# Designing a Minibinder Against Acylphosphatase from Sediminimonas

The target is acylphosphatase from Sediminimonas, and the binder is an 87-residue minibinder.

Target sequence: MTGISAKQVQISGRVQGVSYRAWAQRAARRRGIKGWVRNMPDGTVMAHLEGPQDAVRGLINDLRGGPAMASVKDIEQSPAAPEGAESFEVVG

Starting binder: SLKNYILSKRQKKKLKEYLKKGGKKYYKEFKKIVLKLAKKKGVKLTKEEIDKIVYWLLLIFFPKIERGEKITEKEIERYVFRAYFNQ

This is the structural model for those sequences.
Amino acid sequence: MTGISAKQVQISGRVQGVSYRAWAQRAARRRGIKGWVRNMPDGTVMAHLEGPQDAVRGLINDLRGGPAMASVKDIEQSPAAPEGAESFEVVG
Amino acid sequence: SLKNYILSKRQKKKLKEYLKKGGKKYYKEFKKIVLKLAKKKGVKLTKEEIDKIVYWLLLIFFPKIERGEKITEKEIERYVFRAYFNQ
Repeated sequence: MTGISAKQVQISGRVQGVSYRAWAQRAARRRGIKGWVRNMPDGTVMAHLEGPQDAVRGLINDLRGGPAMASVKDIEQSPAAPEGAESFEVVG
Repeated sequence: SLKNYILSKRQKKKLKEYLKKGGKKYYKEFKKIVLKLAKKKGVKLTKEEIDKIVYWLLLIFFPKIERGEKITEKEIERYVFRAYFNQ
């Protein structure tokens, strides 16, 4: 409970159709982060990130890189309601 | 705190697009709940802060919005409280 952060992120750039969500899932799992990642109709990727504050911050930094075919232009963050997620899943 | 919590230029453009695509009723409903909770907590919000909170709510509730499903006031209120007024 103490130290758990929940964030929503919106990731812009060439991030759909380039295996970005699968890459993000692996990155989240490496850091023990729970939540989900989803393609949006506007071409961005959305994610819910729930875990220790330092790990969430580290993942957000990782997300700027992505897989080789991706090109991240920007990541916007928002506070999020904790979901109590037990895994990290690609949900759409 | 929510100070300087405002939409980027890209996000403002996306908000306008969402509103044109039928998002106005959800915007109004989300705004009502955000203002209700802000008043309860003694917090005054600027228009810019409200727009940013509601923009993110549109993104969070996108699956239900896409399917045309009803989003209950209790659902919205619980999320807004836990995301913005209980942290």

All structures and binding outcomes here come out of a computer model; none has been measured at the bench.

## 1. Arg10, Lys52 and Tyr79

If arginine 10 to leucine, lysine 52 to tyrosine and tyrosine 79 to valine were made together, would you call the result a stronger or weaker binder? The template, meaning the best design so far, is here the starting binder. Its Arg10, on helix 1, hydrogen-bonds to target Ser12. Lys52, on helix 3, only grazes target Glu76. Tyr79, on helix 4, lies against target Ala80 and Ala81 and hydrogen-bonds to the backbone of Ala81.

Result: Weaker, by a wide margin in the prediction. The template stays as it was. The model finds no reliable placement for this variant, so new contacts can't be read. One likely factor is the loss of polar groups at 10 and 79, though the three mutations can't be separated.

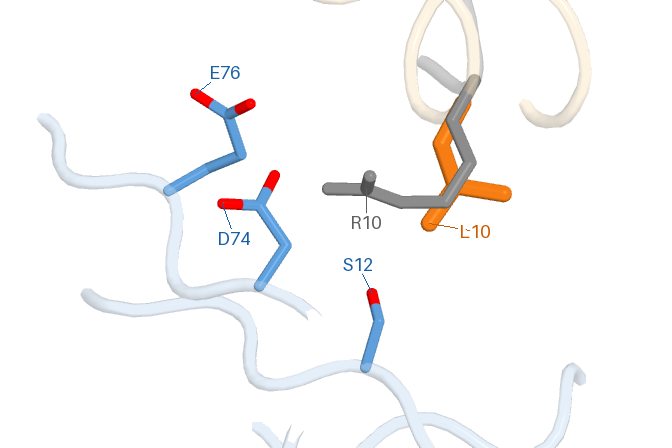
Arginine 10 to leucine, laid onto the earlier design's pose, with the old side chain in gray, the new one in orange and target Ser12, Asp74 and Glu76 in blue. Each close-up shows one of several predicted models, with close polar atoms joined by dashes; the text follows the consensus of the predictions, so the two can differ.

## 2. Gln11, Lys14 and Leu59

Describe the change in predicted affinity resulting from glutamine 11 to leucine, lysine 14 to glutamate and leucine 59 to isoleucine. In the template, Gln11 and Lys14 sit on helix 1, touching target Glu76 and Asp42 respectively. Leu59, on helix 3, rests on target Met46.

Result: Predicted affinity falls sharply, and the template is kept. The modelled complex is too uncertain to show what the new side chains touch. Glutamate 14 probably hurts, since it brings a negative charge towards the negative Asp42, but its share can't be isolated here.

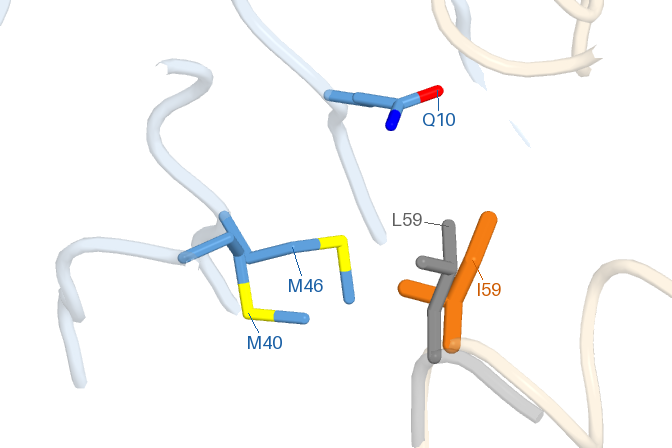
Leucine 59 to isoleucine, laid onto the earlier design's pose, near target Gln10, Met40 and Met46.

## 3. Gln11 to serine

Does glutamine 11 to serine make the binder–target association less stable? This single mutation replaces a side chain that lies against target Glu76 with a much shorter one that is still polar.

Result: Yes, the association is predicted to become less stable. The drop is plain but not among the largest, and Gln11 stays in the template. The binding pose is no longer dependable, so Ser11 can't be assigned a contact. Serine is probably too short to replace what glutamine does beside Glu76.

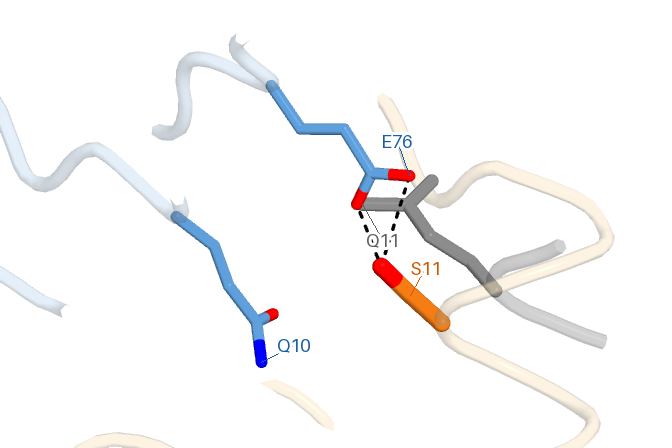
Glutamine 11 to serine, with target Gln10 and Glu76.

## 4. Ser8, Glu29, Phe62 and Phe85

Would serine 8 to phenylalanine, glutamate 29 to lysine, phenylalanine 62 to lysine and phenylalanine 85 to histidine disrupt binding to the target? In the template, Ser8, in a loop, comes just within reach of target Glu76. Phe62, on helix 3, covers target Met40 and Pro41. Glu29, on helix 2, and Phe85, on helix 4, have no lasting contact with the target.

Result: Yes, binding is predicted to be badly disrupted, and none of the four mutations is carried forward. No trustworthy interface emerges from the model. Putting a charged lysine where an aromatic ring covered Met40 and Pro41 is a plausible cause, but four changes at once leave the blame open.

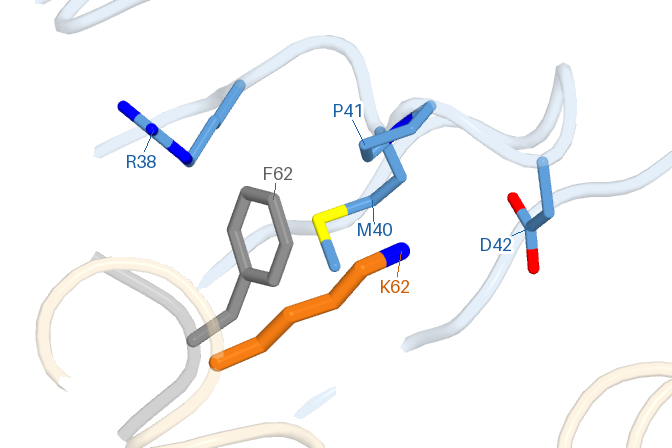
Phenylalanine 62 to lysine, laid onto the earlier design's pose, with target Arg38, Met40, Pro41 and Asp42.

## 5. Gln11 to leucine

Suppose glutamine 11 to leucine were introduced into the binder on its own. What would happen to its binding? The template still has Gln11 against target Glu76. Leucine is similar in bulk but has no polar group.

Result: It would probably weaken a great deal, according to the prediction, so glutamine stays. Once more the pose is too unsure for contacts to be read. With only one mutation, the loss belongs to this position: a greasy side chain is likely a poor partner for the charged Glu76.

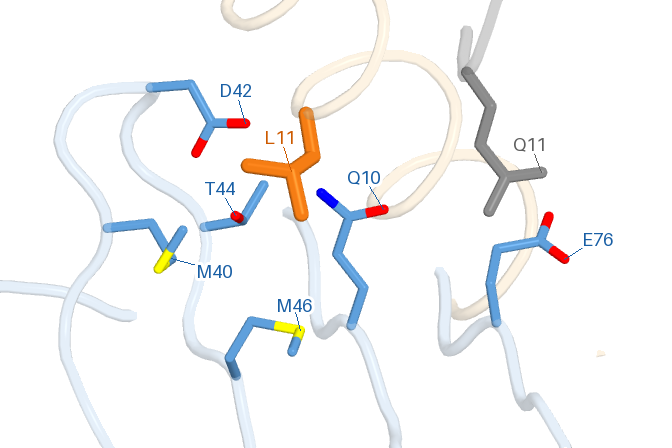
Glutamine 11 to leucine, laid onto the earlier design's pose, around target Gln10, Met40, Asp42, Thr44, Met46 and Glu76.

## 6. Lys14, Glu17 and Arg78

Do lysine 14 to arginine, glutamate 17 to lysine and arginine 78 to glutamate weaken binding? Lys14 lies against target Asp42 in the template. Glu17, also on helix 1, and Arg78, on helix 4, make no steady contact with the target.

Result: No, the prediction is that they strengthen it. All three mutations enter the template. Arg14 now forms a salt bridge with target Asp42 and a hydrogen bond to Ser12, while binder Ser8 gains a hydrogen bond to Glu76. Lys17 and Glu78 still touch nothing steadily. Arginine's broad, charged end group probably helps it serve both partners, though the gain belongs to the set.

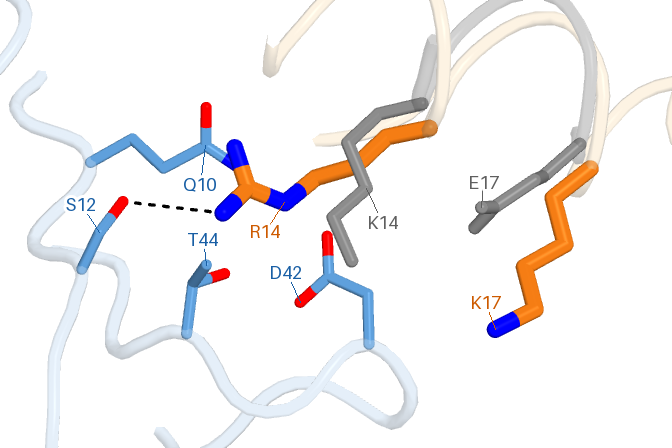
Lysine 14 to arginine and glutamate 17 to lysine, near target Gln10, Ser12, Asp42 and Thr44.

## 7. Ser8, Leu59 and Ala83

If serine 8 to asparagine, leucine 59 to threonine and alanine 83 to valine were made, would you call the result a stronger or weaker binder? In the updated template, Ser8 hydrogen-bonds to target Glu76, Leu59 rests on Met46, and Ala83, on helix 4, sits against Ala80 and Ala81.

Result: Weaker, and by a large predicted margin. The template doesn't change. The model can't settle on how this variant sits, so the new contacts are unknown. Threonine is smaller and more polar than leucine, which may suit Met46 less well, but the other two mutations could matter as much.

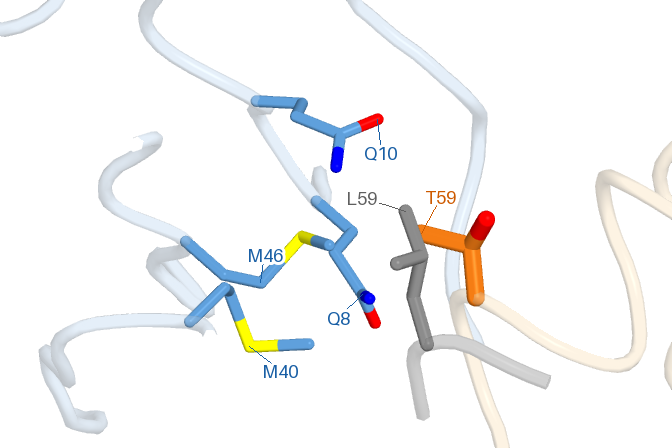
Leucine 59 to threonine, with target Gln8, Gln10, Met40 and Met46.

## 8. Arg14 to lysine

Describe the change in predicted affinity resulting from arginine 14 to lysine. This reverses one of the three mutations that came in together, leaving Lys17 and Glu78 in place. Arg14 bridges target Asp42 and hydrogen-bonds to Ser12.

Result: Predicted affinity falls, clearly though not drastically, and Arg14 stays. Lys14 hydrogen-bonds to the backbone of Asp42 and touches Asp42 and Thr44, but the link to Ser12 is gone. Elsewhere, binder Lys17 and Tyr18 pick up contacts, while Phe62 loses Met40 and Tyr79 loses Ala80. Both side chains are positive, so charge alone doesn't explain the drop; arginine's larger polar end group is the likelier difference.

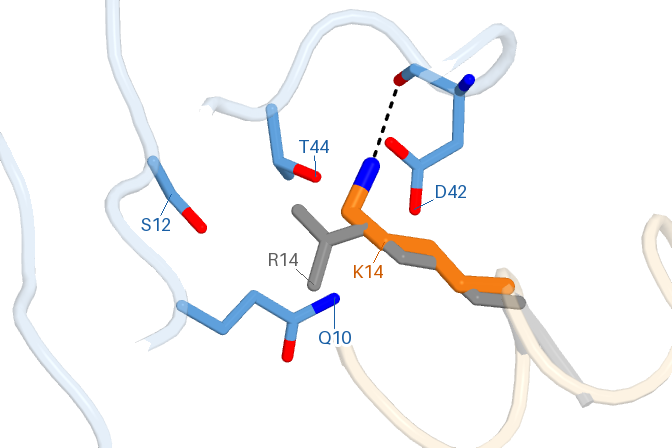
Arginine 14 to lysine, near target Gln10, Ser12, Asp42 and Thr44.

## 9. Arg14, Tyr55, Arg82 and Ala83

Do arginine 14 to aspartate, tyrosine 55 to histidine, arginine 82 to glutamine and alanine 83 to tryptophan make the binder–target association less stable? In the template, Arg14 holds Asp42 and Ser12, and Tyr55, on helix 3, hydrogen-bonds to target Gln10. Arg82 touches Ala81, and its neighbor Ala83 sits against Ala80 and Ala81.

Result: Yes, the association is predicted to be far less stable, so the template stands. The computed pose can't be relied on for contacts. Aspartate 14 would face Asp42 with a like charge, a probable source of trouble, but the four effects are tangled together.

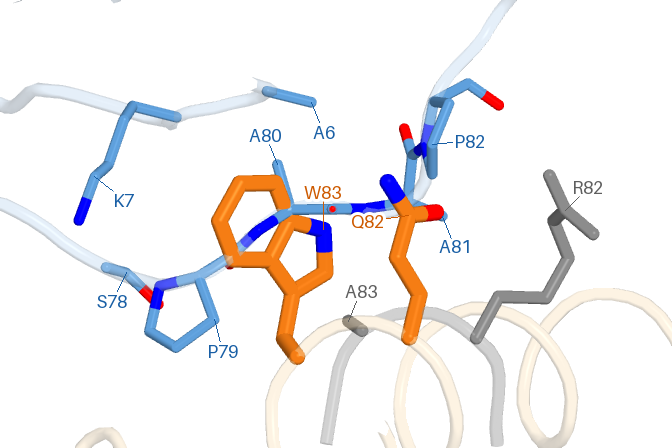
Alanine 83 to tryptophan and arginine 82 to glutamine, laid onto the earlier design's pose, around target Ser78, Pro79, Ala80, Ala81 and Pro82.

## 10. Lys21 to methionine

Would lysine 21 to methionine disrupt binding to the target? Lys21 is on helix 1 and has no steady contact with the target in the template.

Result: No, it is predicted to enhance binding, and Met21 joins the template. The new side chain rests on target Pro41. Nearby, Lys17 now touches Asp42, and Tyr18 reaches Met40 and Pro41. There is a cost: Tyr5 loses its contact with Pro79, and Ser8 its hydrogen bond to Glu76. An uncharged, nonpolar side chain probably suits proline better than lysine does.

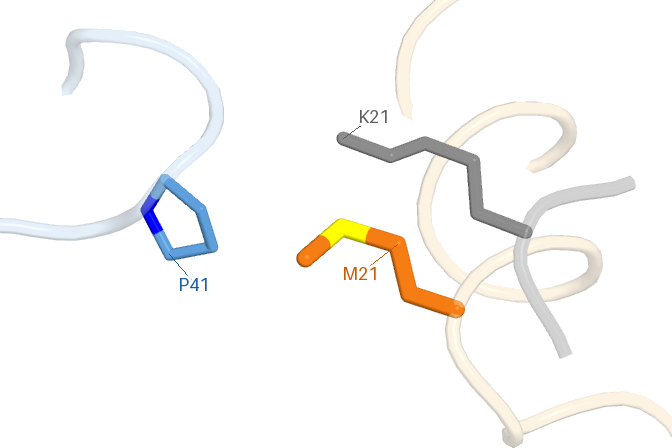
Lysine 21 to methionine, beside target Pro41.

## 11. Gln11, Ile60 and Phe62

Suppose glutamine 11 to leucine, isoleucine 60 to valine and phenylalanine 62 to tyrosine were introduced into the binder. What would happen to its binding? Gln11 lies against target Glu76, Ile60, on helix 3, against Gln8, and Phe62 against Met40 and Pro41.

Result: It would probably weaken severely, the model predicts, and all three mutations are dropped. No dependable contacts can be reported. Leucine 11 is the leading suspect, having done badly alone, while the mutations at 60 and 62 are mild changes in size and polarity.

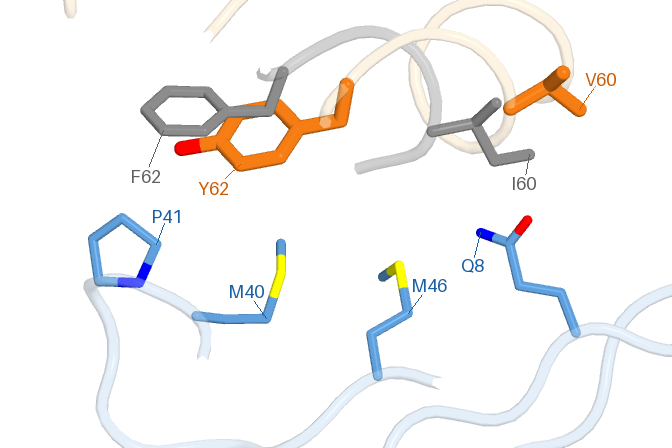
Phenylalanine 62 to tyrosine and isoleucine 60 to valine, with target Gln8, Met40, Pro41 and Met46.

## 12. Gln11, Lys17, Tyr55 and Phe62

Do glutamine 11 to asparagine, lysine 17 to tyrosine, tyrosine 55 to serine and phenylalanine 62 to isoleucine weaken binding? In the template, Gln11 touches target Glu76, Lys17 touches Pro41 and Asp42, Tyr55 hydrogen-bonds to Gln10, and Phe62 covers Met40 and Pro41.

Result: Yes, by a large predicted amount, and the template is retained. The variant's position on the target is left unresolved. Losing aromatic rings at both 55 and 62 may contribute, but nothing here separates those losses from the other two mutations.

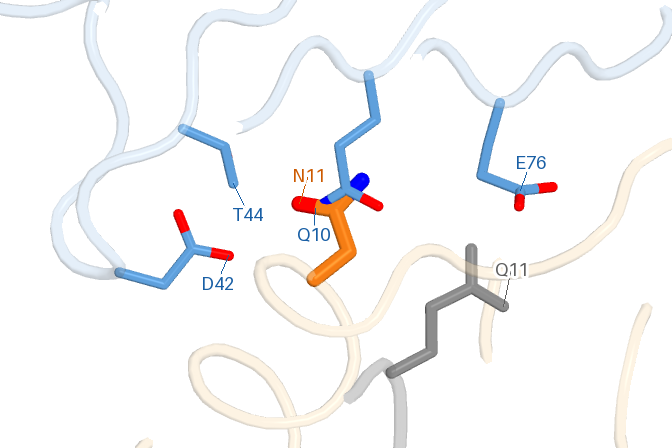
Glutamine 11 to asparagine, laid onto the earlier design's pose, near target Gln10, Asp42, Thr44 and Glu76.

## 13. Gln11, Lys52 and Tyr84

If glutamine 11 to asparagine, lysine 52 to glycine and tyrosine 84 to asparagine were made, would you call the result a stronger or weaker binder? Lys52 now forms a salt bridge with target Glu76, which Gln11 also touches. Tyr84, on helix 4, hydrogen-bonds to target Ser78 and lies against Pro79.

Result: Much weaker, in the model's estimate, and the template is unchanged. The new contacts can't be determined. Glycine has no side chain to offer Glu76, and asparagine has no ring to set against Pro79; either loss could matter, as could the one at 11.

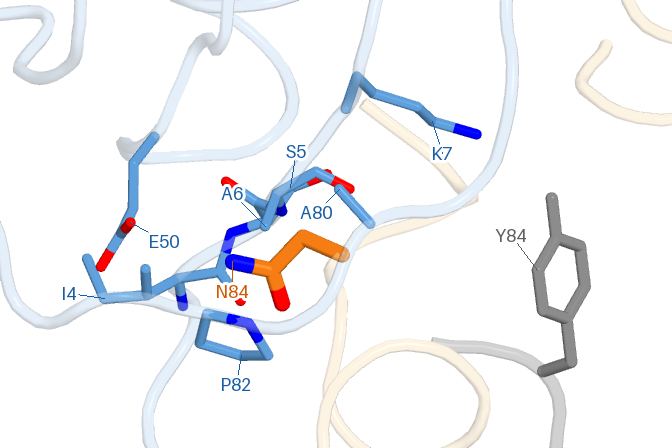
Tyrosine 84 to asparagine, laid onto the earlier design's pose, around target Ile4, Ala6, Lys7, Glu50, Ala80 and Pro82.

## 14. Gln11 to leucine, in the newer template

Describe the change in predicted affinity resulting from glutamine 11 to leucine, now that Arg14, Lys17, Met21 and Glu78 are in place. Gln11 still lies against target Glu76.

Result: Predicted affinity falls, plainly if less steeply than in the starting binder, and Gln11 remains. This time the contacts can be read. Leu11 touches nothing steadily, Arg14 swaps its hold on Asp42 for a hydrogen bond to Gln10, and Tyr5 loses its hydrogen bond to Ser78. That fits the idea that this spot beside Glu76 favors a polar side chain.

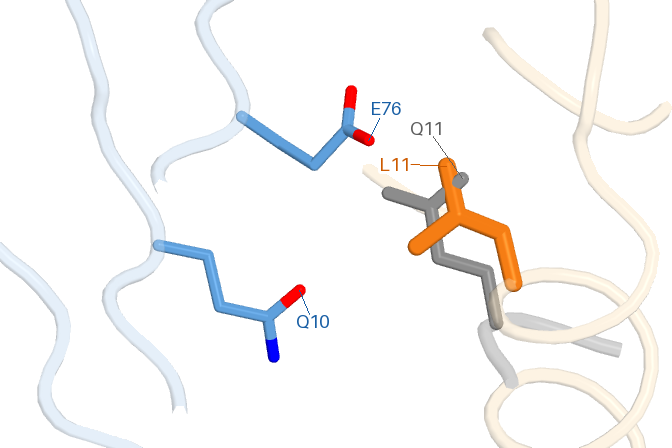
Glutamine 11 to leucine in the newer template, with target Gln10 and Glu76.

## 15. Lys17, Ile60, Phe62 and Arg82

Do lysine 17 to isoleucine, isoleucine 60 to valine, phenylalanine 62 to tyrosine and arginine 82 to lysine make the binder–target association less stable? Lys17 touches target Pro41 and Asp42, Ile60 touches Gln8, and Phe62 covers Met40 and Pro41. Arg82 lies against Ala81 and Pro82 and hydrogen-bonds to the backbone of Pro82.

Result: No, the association is predicted to become more stable, and all four mutations are carried forward. Val60 and Tyr62 keep their predecessors' contacts, Ile17 only skims Asp42, and Lys82 keeps Ala81 alone. Tyr5 regains Pro79 and Ser8 regains its hydrogen bond to Glu76, but Lys52 loses its salt bridge. With contacts both won and lost, they don't explain the gain. The mutations at 60 and 62 are evidently tolerable in this setting.

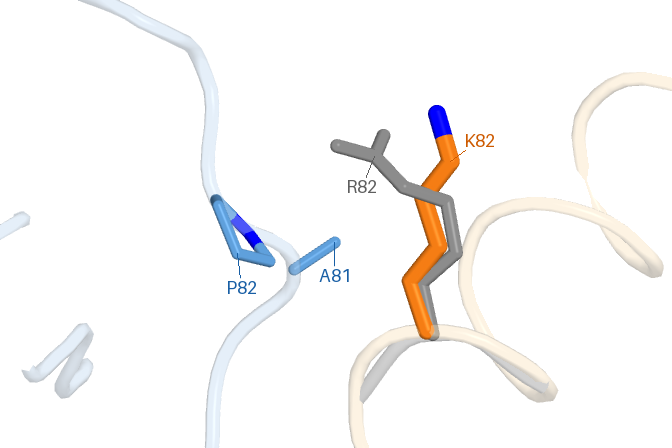
Arginine 82 to lysine, with target Ala81 and Pro82.

## 16. Lys74 to glutamate

Would lysine 74 to glutamate disrupt binding to the target? Lys74 is on helix 4 and has no steady contact with the target.

Result: No, binding looks undisturbed in the prediction, and the template keeps Lys74. Glu74 touches nothing either. Ser8's hydrogen bond to Glu76 and Arg14's contact with Gln10 disappear from the model, without a noticeable change in the outcome. Distance from the target probably explains why even a reversed charge matters so little.

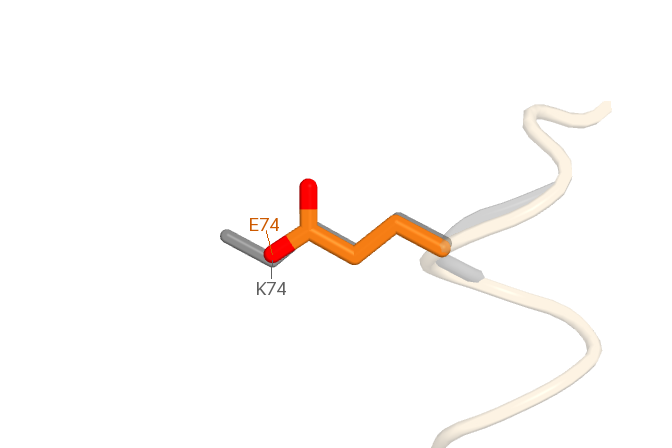
Lysine 74 to glutamate, with no target residue close enough to be drawn.

## 17. Ser8, Tyr62, Pro63 and Tyr84

Suppose serine 8 to aspartate, tyrosine 62 to histidine, proline 63 to arginine and tyrosine 84 to glutamate were introduced into the binder. What would happen to its binding? Ser8 hydrogen-bonds to target Glu76, Tyr62 covers Met40 and Pro41, Pro63 lies against Arg38, and Tyr84 holds Ser78 and Pro79.

Result: It would probably weaken greatly, by the model's reckoning, and the template stays. The predicted arrangement is too doubtful to yield contacts. Two of the mutations set like charges near each other, aspartate by Glu76 and arginine by Arg38, which may be part of the problem.

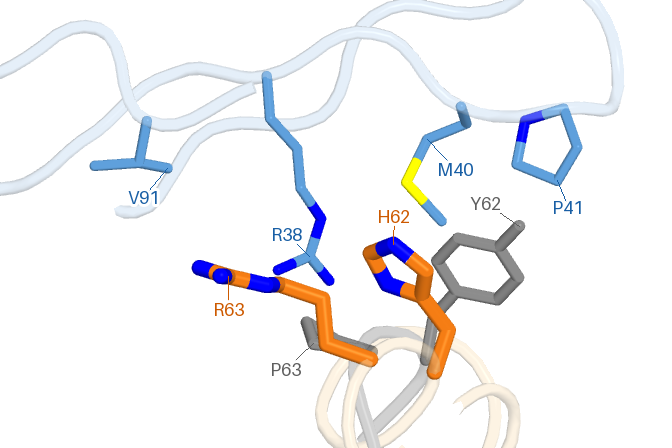
Tyrosine 62 to histidine and proline 63 to arginine, laid onto the earlier design's pose, near target Arg38, Met40, Pro41 and Val91.

## 18. Ala83 to leucine

Does alanine 83 to leucine weaken binding? Ala83 sits on helix 4, with its small side chain against target Ala80.

Result: Yes, it does, and the predicted loss is large, so Ala83 stays. Leu83 actually touches more of the target: Pro79, Ala80 and Ala81. Lys52 also regains its salt bridge with Glu76. But Tyr5 loses both Ser78 and Pro79, and Ser8 loses Glu76. The added bulk probably pushes against a close fit, costing contacts elsewhere.

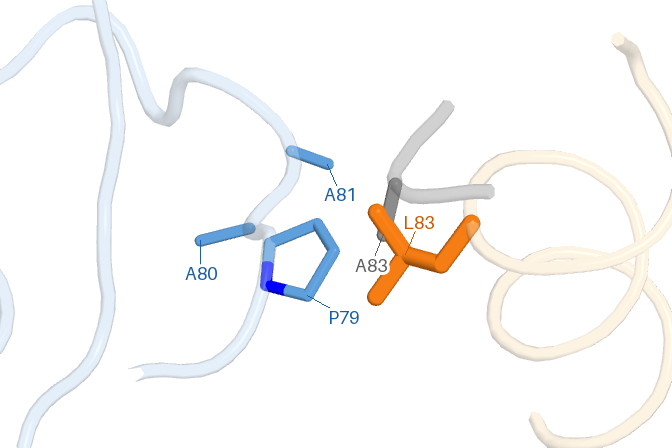
Alanine 83 to leucine, with target Pro79, Ala80 and Ala81.

## The final design

The overall best is the template from variant 15, predicted to bind far better than the starting binder. It carries Arg14, Ile17, Met21, Val60, Tyr62, Glu78 and Lys82.

Final binder: SLKNYILSKRQKKRLKIYLKMGGKKYYKEFKKIVLKLAKKKGVKLTKEEIDKIVYWLLLVFYPKIERGEKITEKEIEEYVFKAYFNQ

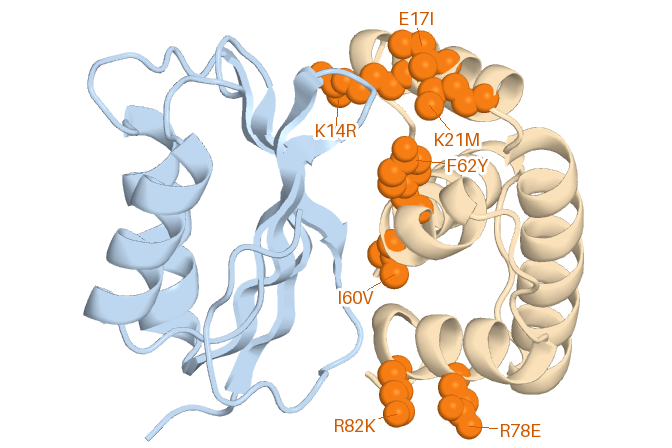
The whole final complex, target in pale blue and binder in pale orange, with the side chains that differ from the start as orange spheres.

## What this target wants from a binder

The predictions favor a polar side chain of glutamine's length at 11, beside target Glu76. Leucine loses ground alone in two templates, and serine loses alone too; asparagine appears only in failing groups. At 14 they favor arginine, which reaches Asp42, Ser12 and Gln10. Lysine is weaker there, and acidic residues appear only in groups that fail.

Around target Met40 and Pro41, the predictions favor nonpolar or aromatic cover: methionine at 21, and phenylalanine or tyrosine at 62. Lysine, isoleucine and histidine at 62 all fall in failing groups, so the case against each is only suggestive. Leu59 and Tyr55 look worth keeping on similar evidence. Trp56 has the broadest contact of all, spanning Gln8 to Gln10, Met46 and Glu76 to Ser78, but it is never varied, so its importance is inferred from contacts alone.

At the other edge, alanine at 83 is favored against Ala80. Leucine fails there alone, and valine and tryptophan fail in company. Tyr84, which meets Ser78 and Pro79, is best left in place, though its replacements are never tested singly. Arg10, which forms a salt bridge with Asp74 in the final model, deserves the same caution.

The things to avoid are acidic side chains near Asp42 and Glu76, greasy ones at 11, and extra bulk at 83. Positions away from the target, such as 74, appear more forgiving. And a longer list of contacts doesn't guarantee a better prediction, as leucine 83 shows.